Substitutions in a minibinder against LscR

The target is LscR, or a portion of it: MQTTGSHGMNEILDQLRKEFATPCPSLSAVRERYFSHLSNDRNLLRKINAGRIDLKVSRTGGSRQGHPFVYLHDLAKYLSAIVTNRAA

The starting minibinder: SPVLEMIKSALVPIYRALQRRFRKAGPEEREIIRRALTETLRSIVFFVTLLNDDDEETRRERREAEEFFNN

The predicted pose of the binder on its target:
């Protein structure tokens, strides 16, 4: 227990839990909230696959044919990294 | 880069200040501050994506819109 300051990722995760009704919102729901400048899920996936957006996307059934969704802990990792890397 | 400076000198400091206020907030203020935290995060994501986006289509679309407006 050496951390006495902010738990940046945990604070973001708690905020996301209040924002989304599920721990695993669809990719579409995440896009509408945090990537609303991207017009469709295909555009968002293209940027993720190209490495421009370092966000882990999961699929129902664990297959590429499943519906894409995002665990809130993965979204929190992404958001935390963005804030941390741009604070320097 | 002016975009990077706005992120570093304005948006991230605003986000950190809102985090500090949120930790001290009472029940009525928490919802207002949470919405502000979300909007600030959305702005940071937008400008980071713009900063890191070398998509020629996006640059072309912006340039074309500017040309159309000015003609």
């Amino acid at each position: 227990m050496q951390t006495t300051g902010s738990h940046g990722m945990n604070e973001i995760l708690d905020q996301l839990r209040k924002e989304f009704a599920t721990p695993c919102p669809s990719l579409s729901a995440v896009r509408e909230r945090y990537f609303s400048h991207l017009s469709n899920d295909r555009n968002l996936l293209r940027k993720i696959n190209a490495g421009r957006i370092d966000l882990k996307v999961s699929r129902t059934g664990g297959s590429r044919q499943g519906h894409p969704f995002v665990y809130l802990h993965d979204l929190a990792k992404y958001l935390s990294a963005i804030v941390t890397n741009r604070a320097a | 880069s002016p975009v990077l400076e706005m992120i570093k000198s304005a948006l991230v400091p605003i986000y950190r200040a809102l985090q500090r206020r949120f930790r001290k907030a009472g029940p009525e203020e928490r919802e207002i501050i949470r919405r502000a935290l979300t909007e600030t995060l959305r702005s940071i994501v937008f400008f980071v994506t713009l900063l890191n986006d070398d998509d020629e289509e996006t640059r072309r679309e912006r340039r074309e819109a500017e040309e159309f407006f000015n003609n």

All structures and binding changes described here come from computation, and none from observation.

Trial 1. Our calculations indicate that p.Lys8Leu + p.Arg23Tyr + p.Leu37Ala disfavors complex formation with the target. In the binder's first helix, Leu8 settles against target Arg86, but Tyr23 merely rests on target Glu11, where arginine forms a salt bridge. In the second helix, Ala37 scarcely reaches target Gln15. These losses probably outweigh the gains, which include a salt bridge from binder Glu5 to target Arg86.

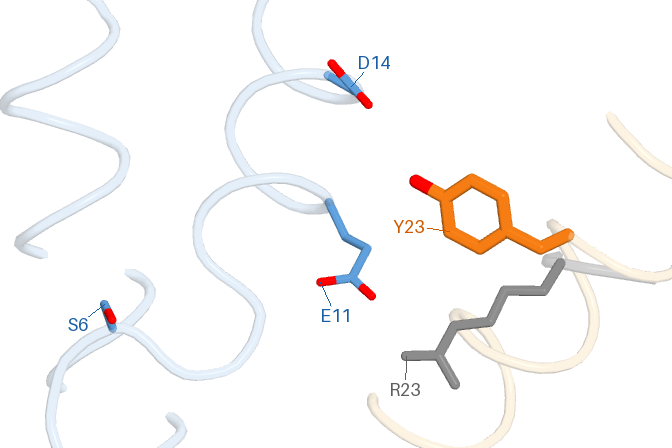
Close-up of p.Arg23Tyr with target Ser6, Glu11 and Asp14, showing the old side chain in gray, the new one in orange and target residues in blue. In every panel, a dashed line is a polar contact in that particular model; the text counts only contacts that most of the models share.

Trial 2. Binding under p.Leu4Trp + p.Arg23His + p.Val45Glu + p.Asp54Trp is predicted to be severely impaired. No reliable complex emerges, so only the old contacts offer clues. Binder Val45, in the second helix, sits against target Tyr34 and Phe35, an aromatic patch likely to be inhospitable to a carboxylate. His23 probably also forfeits the salt bridge to target Glu11.

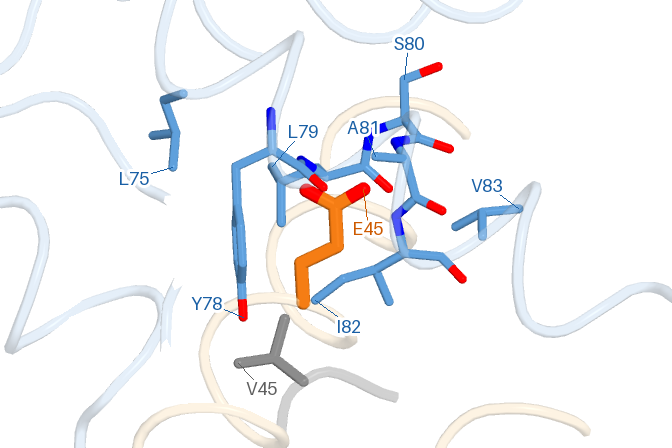
The p.Val45Glu substitution, laid onto the earlier pose, with target Tyr78, Leu79 and Ile82.

Trial 3. Next to the running best, the p.Leu37Tyr + p.Thr38Val + p.Leu41Lys + p.Asn52Met variant is expected to bind far worse. These second-helix changes leave its placement unresolved. Lysine would bring a charge to where binder Leu41 meets target Tyr34 and Leu79, and methionine lacks the amide that lets binder Asn52 hydrogen-bond to target Arg86. Either could be costly.

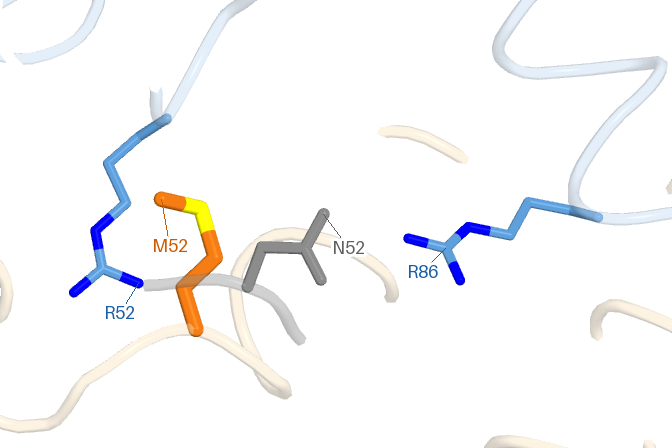
The p.Asn52Met substitution, superimposed on the earlier pose, with target Arg52 and Arg86.

Trial 4. Carrying p.Arg16Gln + p.Arg42Met + p.Val48Ser, the binder is predicted to attach less firmly. Met42, in the second helix, still lies against target Tyr34 but cannot reproduce arginine's hydrogen bond to the backbone of target Arg33. Ser48 only grazes target Ile82, whereas valine nestles against both it and target Arg86. Each position seems to receive the wrong polarity for its partner.

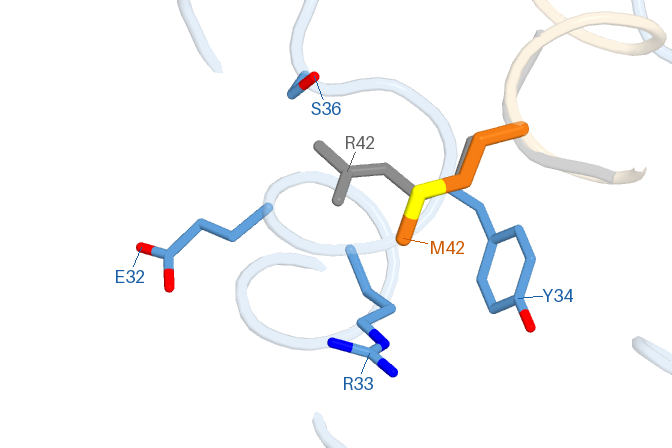
The p.Arg42Met substitution beside target Arg33 and Tyr34.

Trial 5. With p.Leu37Glu + p.Phe46Tyr + p.Asp53Arg, the binder is expected to hold the target much less firmly. The model cannot place it with confidence. Binder Asp53, late in the second helix, normally pairs with target Lys47, so arginine would turn attraction into repulsion. That looks more disruptive than adding a hydroxyl to binder Phe46 beside target His37, though the effects cannot be separated.

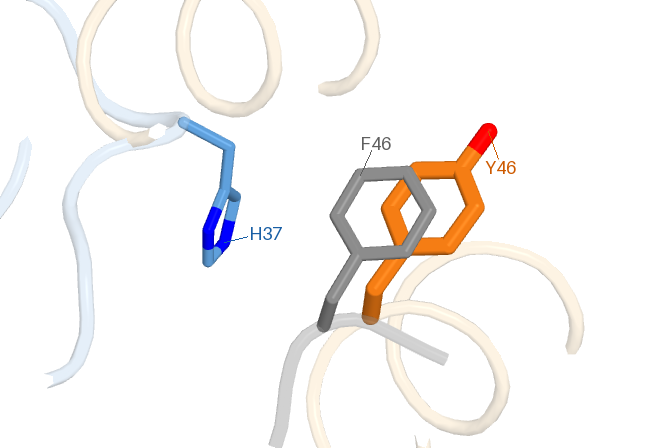
The p.Phe46Tyr substitution, laid onto the earlier pose, with target His37.

Trial 6. Our calculations indicate that p.Arg23Leu + p.Thr38Trp + p.Asp53Glu + p.Asp55Tyr strongly disfavors complex formation. No dependable pose results. Leu23 removes the charge facing target Glu11, while Tyr55, in a binder loop, removes the one facing target Arg46 and Lys47. Tryptophan may also be too bulky for position 38, near target Glu19 and Tyr34.

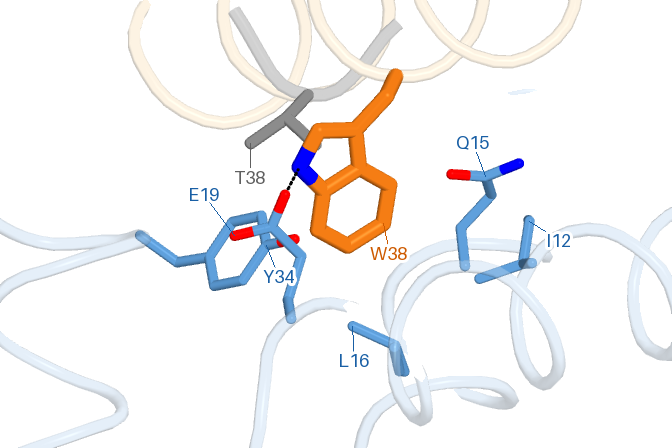
The p.Thr38Trp substitution with target Gln15, Glu19 and Tyr34.

Trial 7. Binding under p.Arg16Pro + p.Gln19Glu + p.Arg34His is predicted to be impaired. In the binder's first helix, Glu19 replaces a hydrogen bond to target Glu11 with an encounter between like charges, and Pro16 makes no lasting contact and may strain the helix. Both plausibly offset any benefit from second-helix His34, which adds target Gln15 to the existing contact with target Lys18.

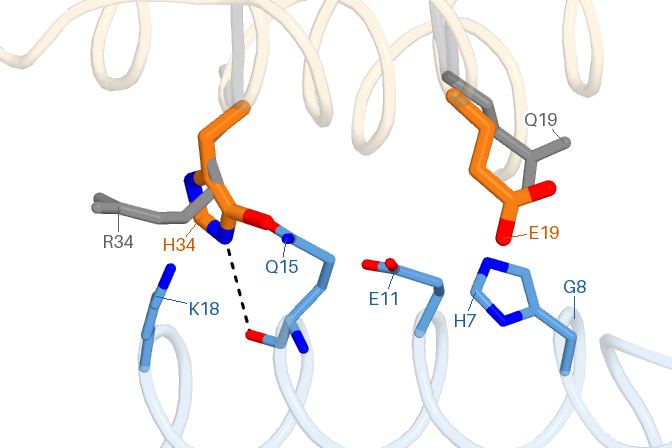
The p.Gln19Glu and p.Arg34His substitutions with target Glu11, Gln15 and Lys18.

Trial 8. Next to the running best, the p.Leu41Trp + p.Val48Asp + p.Asp53Glu variant is expected to bind worse. Binder Trp41 extends its reach to target Ile12 and Gln15, and Glu53 keeps the salt bridge to target Lys47. However, Asp48 sets a charge against nonpolar target Ile82, and binder Asn52 loses its backbone hydrogen bond with target Arg52. Broader contact apparently fails to compensate.

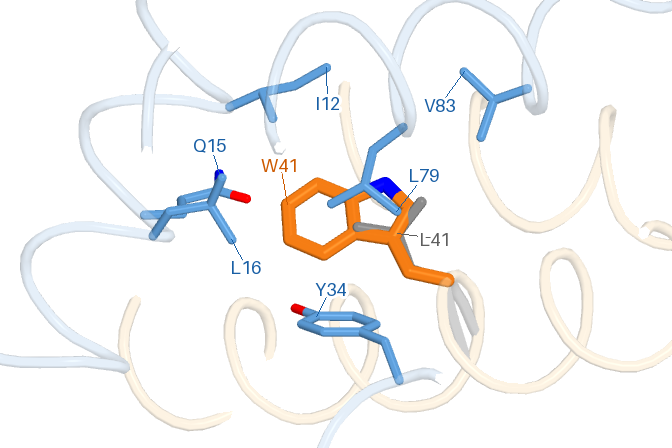
The p.Leu41Trp substitution among target Ile12, Gln15, Tyr34 and Leu79.

Trial 9. Carrying p.Lys8His + p.Arg42Leu + p.Val45Leu, the binder is predicted to attach far less firmly. Its position on the target becomes uncertain. The Leu42 side chain cannot hydrogen-bond to the backbone of target Arg33. Leu45 remains hydrophobic, but may be too long for the space valine fills beside target Tyr34 and Phe35.

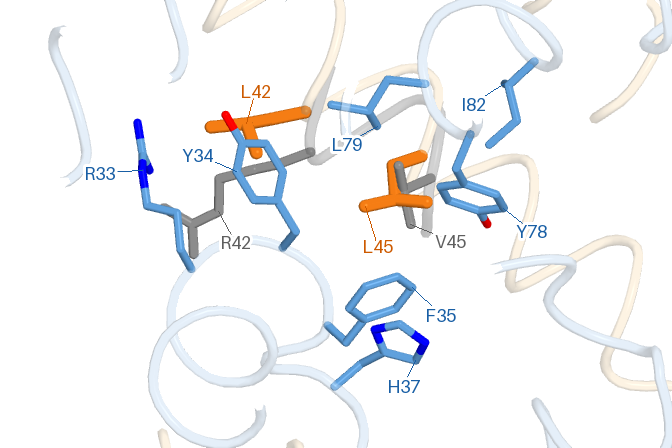
The p.Val45Leu and p.Arg42Leu substitutions with target Arg33, Tyr34 and Phe35.

Trial 10. With p.Leu41Phe + p.Ile44Val + p.Val48Ile + p.Asn52Arg, the binder is expected to hold the target much less firmly. No convincing arrangement is found. Arginine at position 52 would face target Arg52 and Arg86, inviting repulsion. The other substitutions are conservative, but together they reshape the second helix's face toward target Tyr34, Leu79 and Ile82.

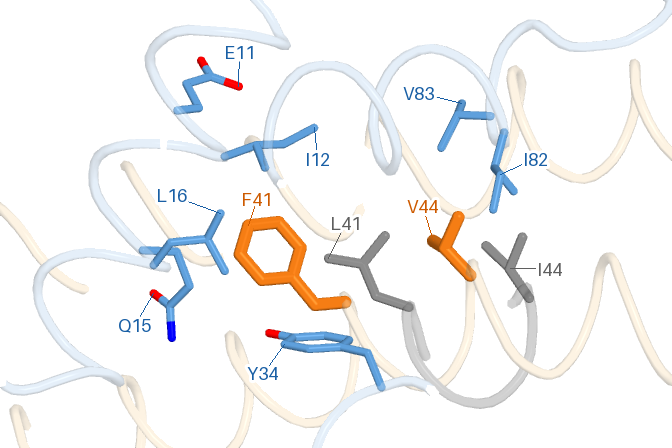
The p.Leu41Phe and p.Ile44Val substitutions with target Tyr34, Ile82 and Val83.

Trial 11. Our calculations indicate that p.Ser9Asp + p.Arg34His + p.Thr38Val + p.Arg42Gln favors complex formation. Along the binder's second helix, His34 spreads across target Gln15, Lys18 and Glu19, Val38 fits against target Glu19, and Gln42 preserves the hydrogen bond to the target Arg33 backbone. First-helix Asp9 makes no steady contact, while binder Tyr15 gains a hydrogen bond to target Gln15. Closer packing with less positive charge near target Lys18 and Arg33 may explain the gain. This variant becomes the running best.

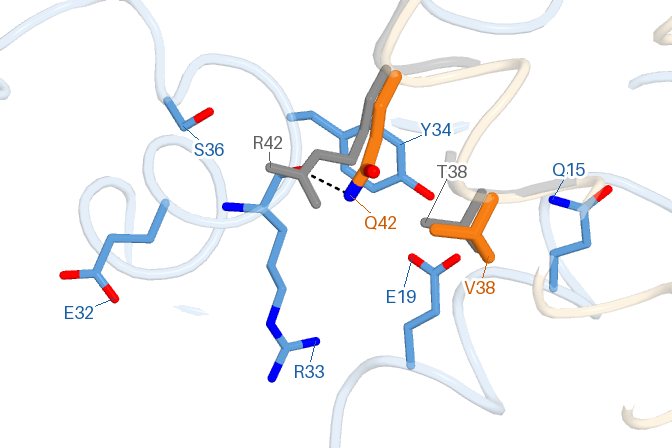
The p.Arg42Gln and p.Thr38Val substitutions with target Glu19, Arg33 and Tyr34.

Trial 12. Binding under p.Leu41Asp + p.Thr49Leu + p.Asp53Arg is predicted to be impaired. The binder adopts a different pose. Asp41 leaves target Tyr34 and Leu79 to hydrogen-bond with target His37, Leu49 takes over the vacated patch, and Arg53 abandons target Lys47 for target Gln15. The shift suggests that this patch prefers a hydrophobic partner, even if the binder must move to supply one.

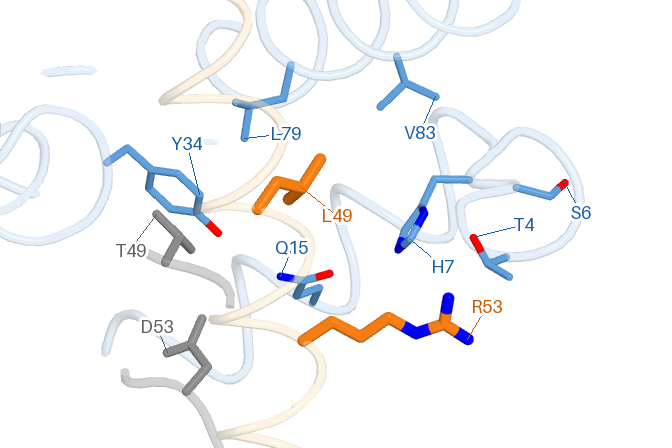
The p.Thr49Leu and p.Asp53Arg substitutions, with the old binder laid onto the new pose, near target Gln15, Tyr34 and Leu79.

Trial 13. Next to the running best, the p.Tyr15Asp + p.Arg16Ala + p.Ile44Tyr + p.Asp53Glu variant is expected to bind far worse. It yields no trustworthy pose. In the running best, binder Tyr15 hydrogen-bonds to target Gln15 and leans on target Val83, whose backbone is now bonded to binder Arg16. Shortening both side chains probably loosens the first helix's grip.

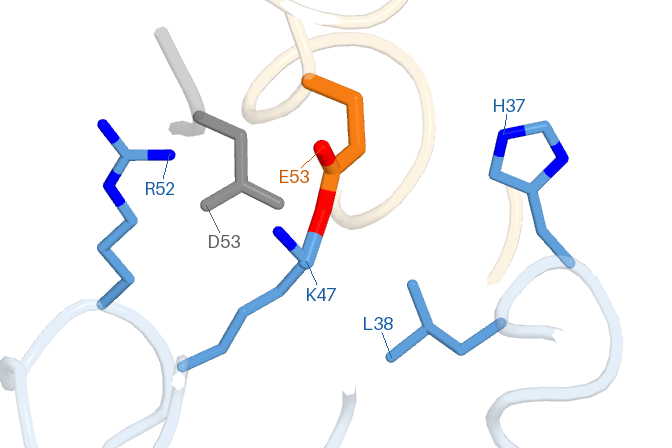
The p.Asp53Glu substitution with target Lys47 and Arg52.

Trial 14. Carrying p.Arg16Lys + p.Arg23Asn + p.Asp54Tyr, the binder is predicted to attach less firmly. Lys16 keeps arginine's charge but loses its hydrogen bond to target Val83, and Asn23 offers target Glu11 a hydrogen bond in place of a salt bridge. In the loop, Tyr54 finds no stable partner and neighboring Asp55 releases target Lys47. These polar losses probably add up.

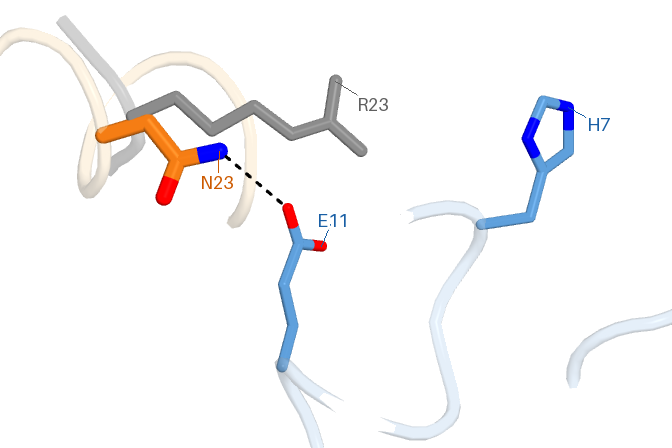
The p.Arg23Asn substitution with target His7 and Glu11.

Trial 15. With p.Arg16Pro + p.Gln19Asn + p.Leu37Asn + p.Asp53Asn, the binder is expected to hold the target less firmly. Asn19 gains a hydrogen bond to target Glu11, but Pro16 gives up the one to target Val83, and Asn37 hardly meets target Gln15. Asn53 stays against target Lys47 without the charge needed for a salt bridge. Binder Leu41 also slips off target Leu79, so the losses appear to dominate.

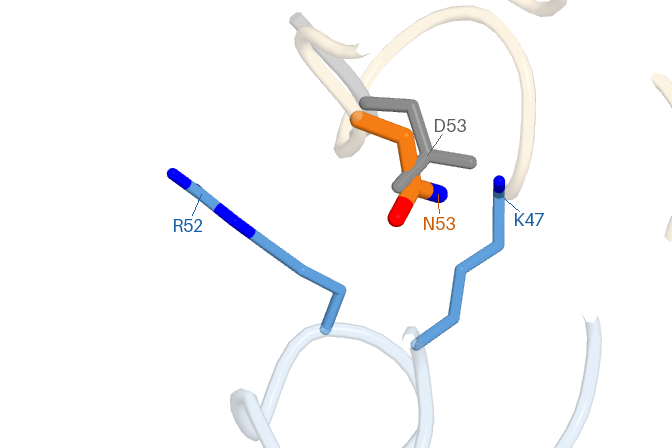
The p.Asp53Asn substitution with target Lys47 and Arg52.

Trial 16. Our calculations indicate that p.Val3Ile + p.Lys8Leu + p.Val48Ala favors complex formation. Ile3 remains clear of the target, and Ala48 retains the contact with target Ile82. Leu8 lies against target Arg86, which lysine fails to engage, and binder Asp9 now forms a salt bridge with that arginine. Removing a nearby positive charge may encourage this pairing, although Leu8 also appears in the unsuccessful trial 1 and cannot take sole credit. This variant becomes the running best.

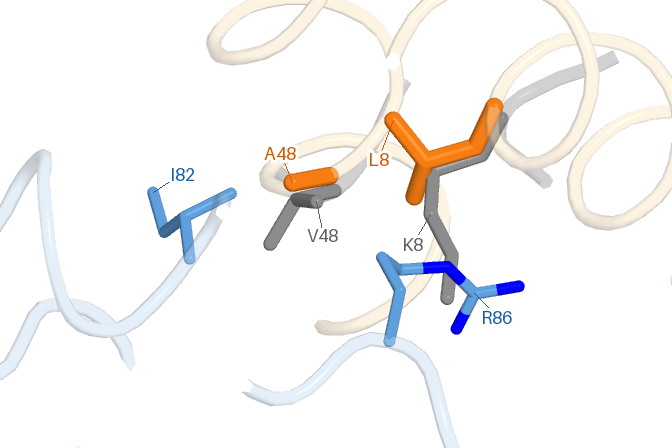
The p.Val48Ala and p.Lys8Leu substitutions with target Ile82 and Arg86.

Trial 17. Binding under p.His34Glu + p.Val38Asn + p.Thr49Trp + p.Asp53Trp is predicted to be severely impaired. Glu34 loses histidine's contact with target Gln15, though Asn38 hydrogen-bonds there. Trp49 stays on target His37, but Trp53 loses target Lys47 altogether. Binder Val45 and Ala48 also part from target Phe35 and Ile82, respectively, suggesting that the second helix no longer seats properly.

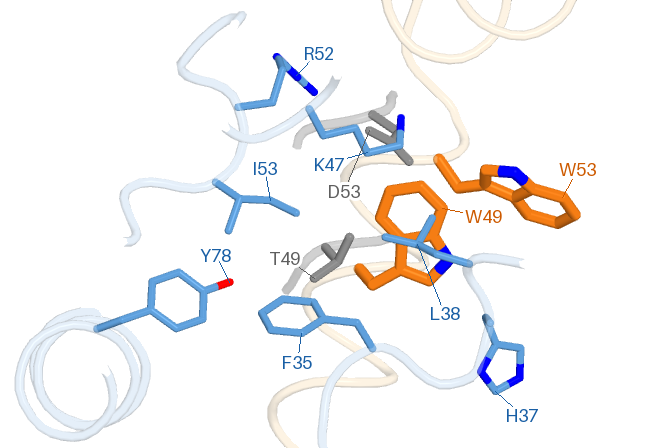
The p.Asp53Trp and p.Thr49Trp substitutions with target His37, Lys47 and Arg52.

Trial 18. Next to the running best, the p.Asp9Leu + p.Arg23Lys + p.Phe46Trp + p.Thr49Phe variant is expected to bind about equally well. Lys23 maintains the salt bridge to target Glu11, Trp46 remains on target His37, and Phe49 extends to target Leu38 and Lys47. Leu9, however, surrenders the salt bridge to target Arg86, and binder Val45 leaves target Tyr34 and Phe35. Gains and losses seem to cancel, and the running best stands.

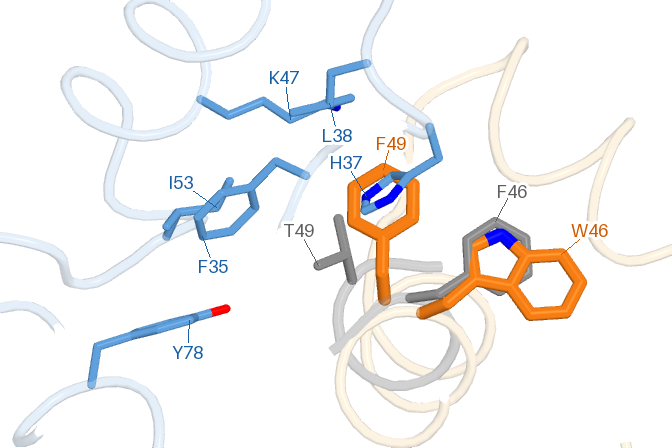
The p.Thr49Phe and p.Phe46Trp substitutions with target His37, Leu38 and Lys47.

The best design overall carries the substitutions of trials 11 and 16. Its interface is modelled with confidence, and it is predicted to bind far better than the starting design: SPILEMILDALVPIYRALQRRFRKAGPEEREIIHRALVETLQSIVFFATLLNDDDEETRRERREAEEFFNN

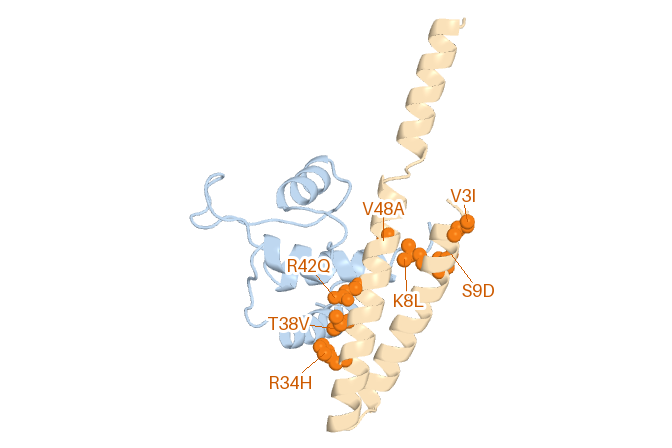
The final complex, with the target in pale blue, the binder in pale orange and side chains that differ from the start as orange spheres.

No substitution is tested alone, so the lessons are inferences. At the center of the interface, the predictions favor modestly sized nonpolar side chains on the binder's second helix: Leu41 against target Tyr34 and Leu79, Val45 against target Tyr34 and Phe35, and Ala48 against target Ile82. Beside them, they favor a hydrogen-bond donor such as Gln42 for the target Arg33 backbone, and His34, Leu37 and Val38 along target Gln15, Lys18 and Glu19. Binder Phe46 and Thr49 cover target His37, where larger rings bring no clear advantage.

Around that center, the predictions favor complementary charges: Arg23 or perhaps lysine for target Glu11, Asp53 for target Lys47, and Asp9, with nonpolar Leu8 and Val12 nearby, for target Arg86. They also favor keeping binder Tyr15 and Arg16 near target Val83, and binder Asn52 at target Arg52. They argue against charge or extra bulk at positions 41, 45 and 48, proline in the first helix, an acid facing target Glu11, and arginine at positions 52 or 53.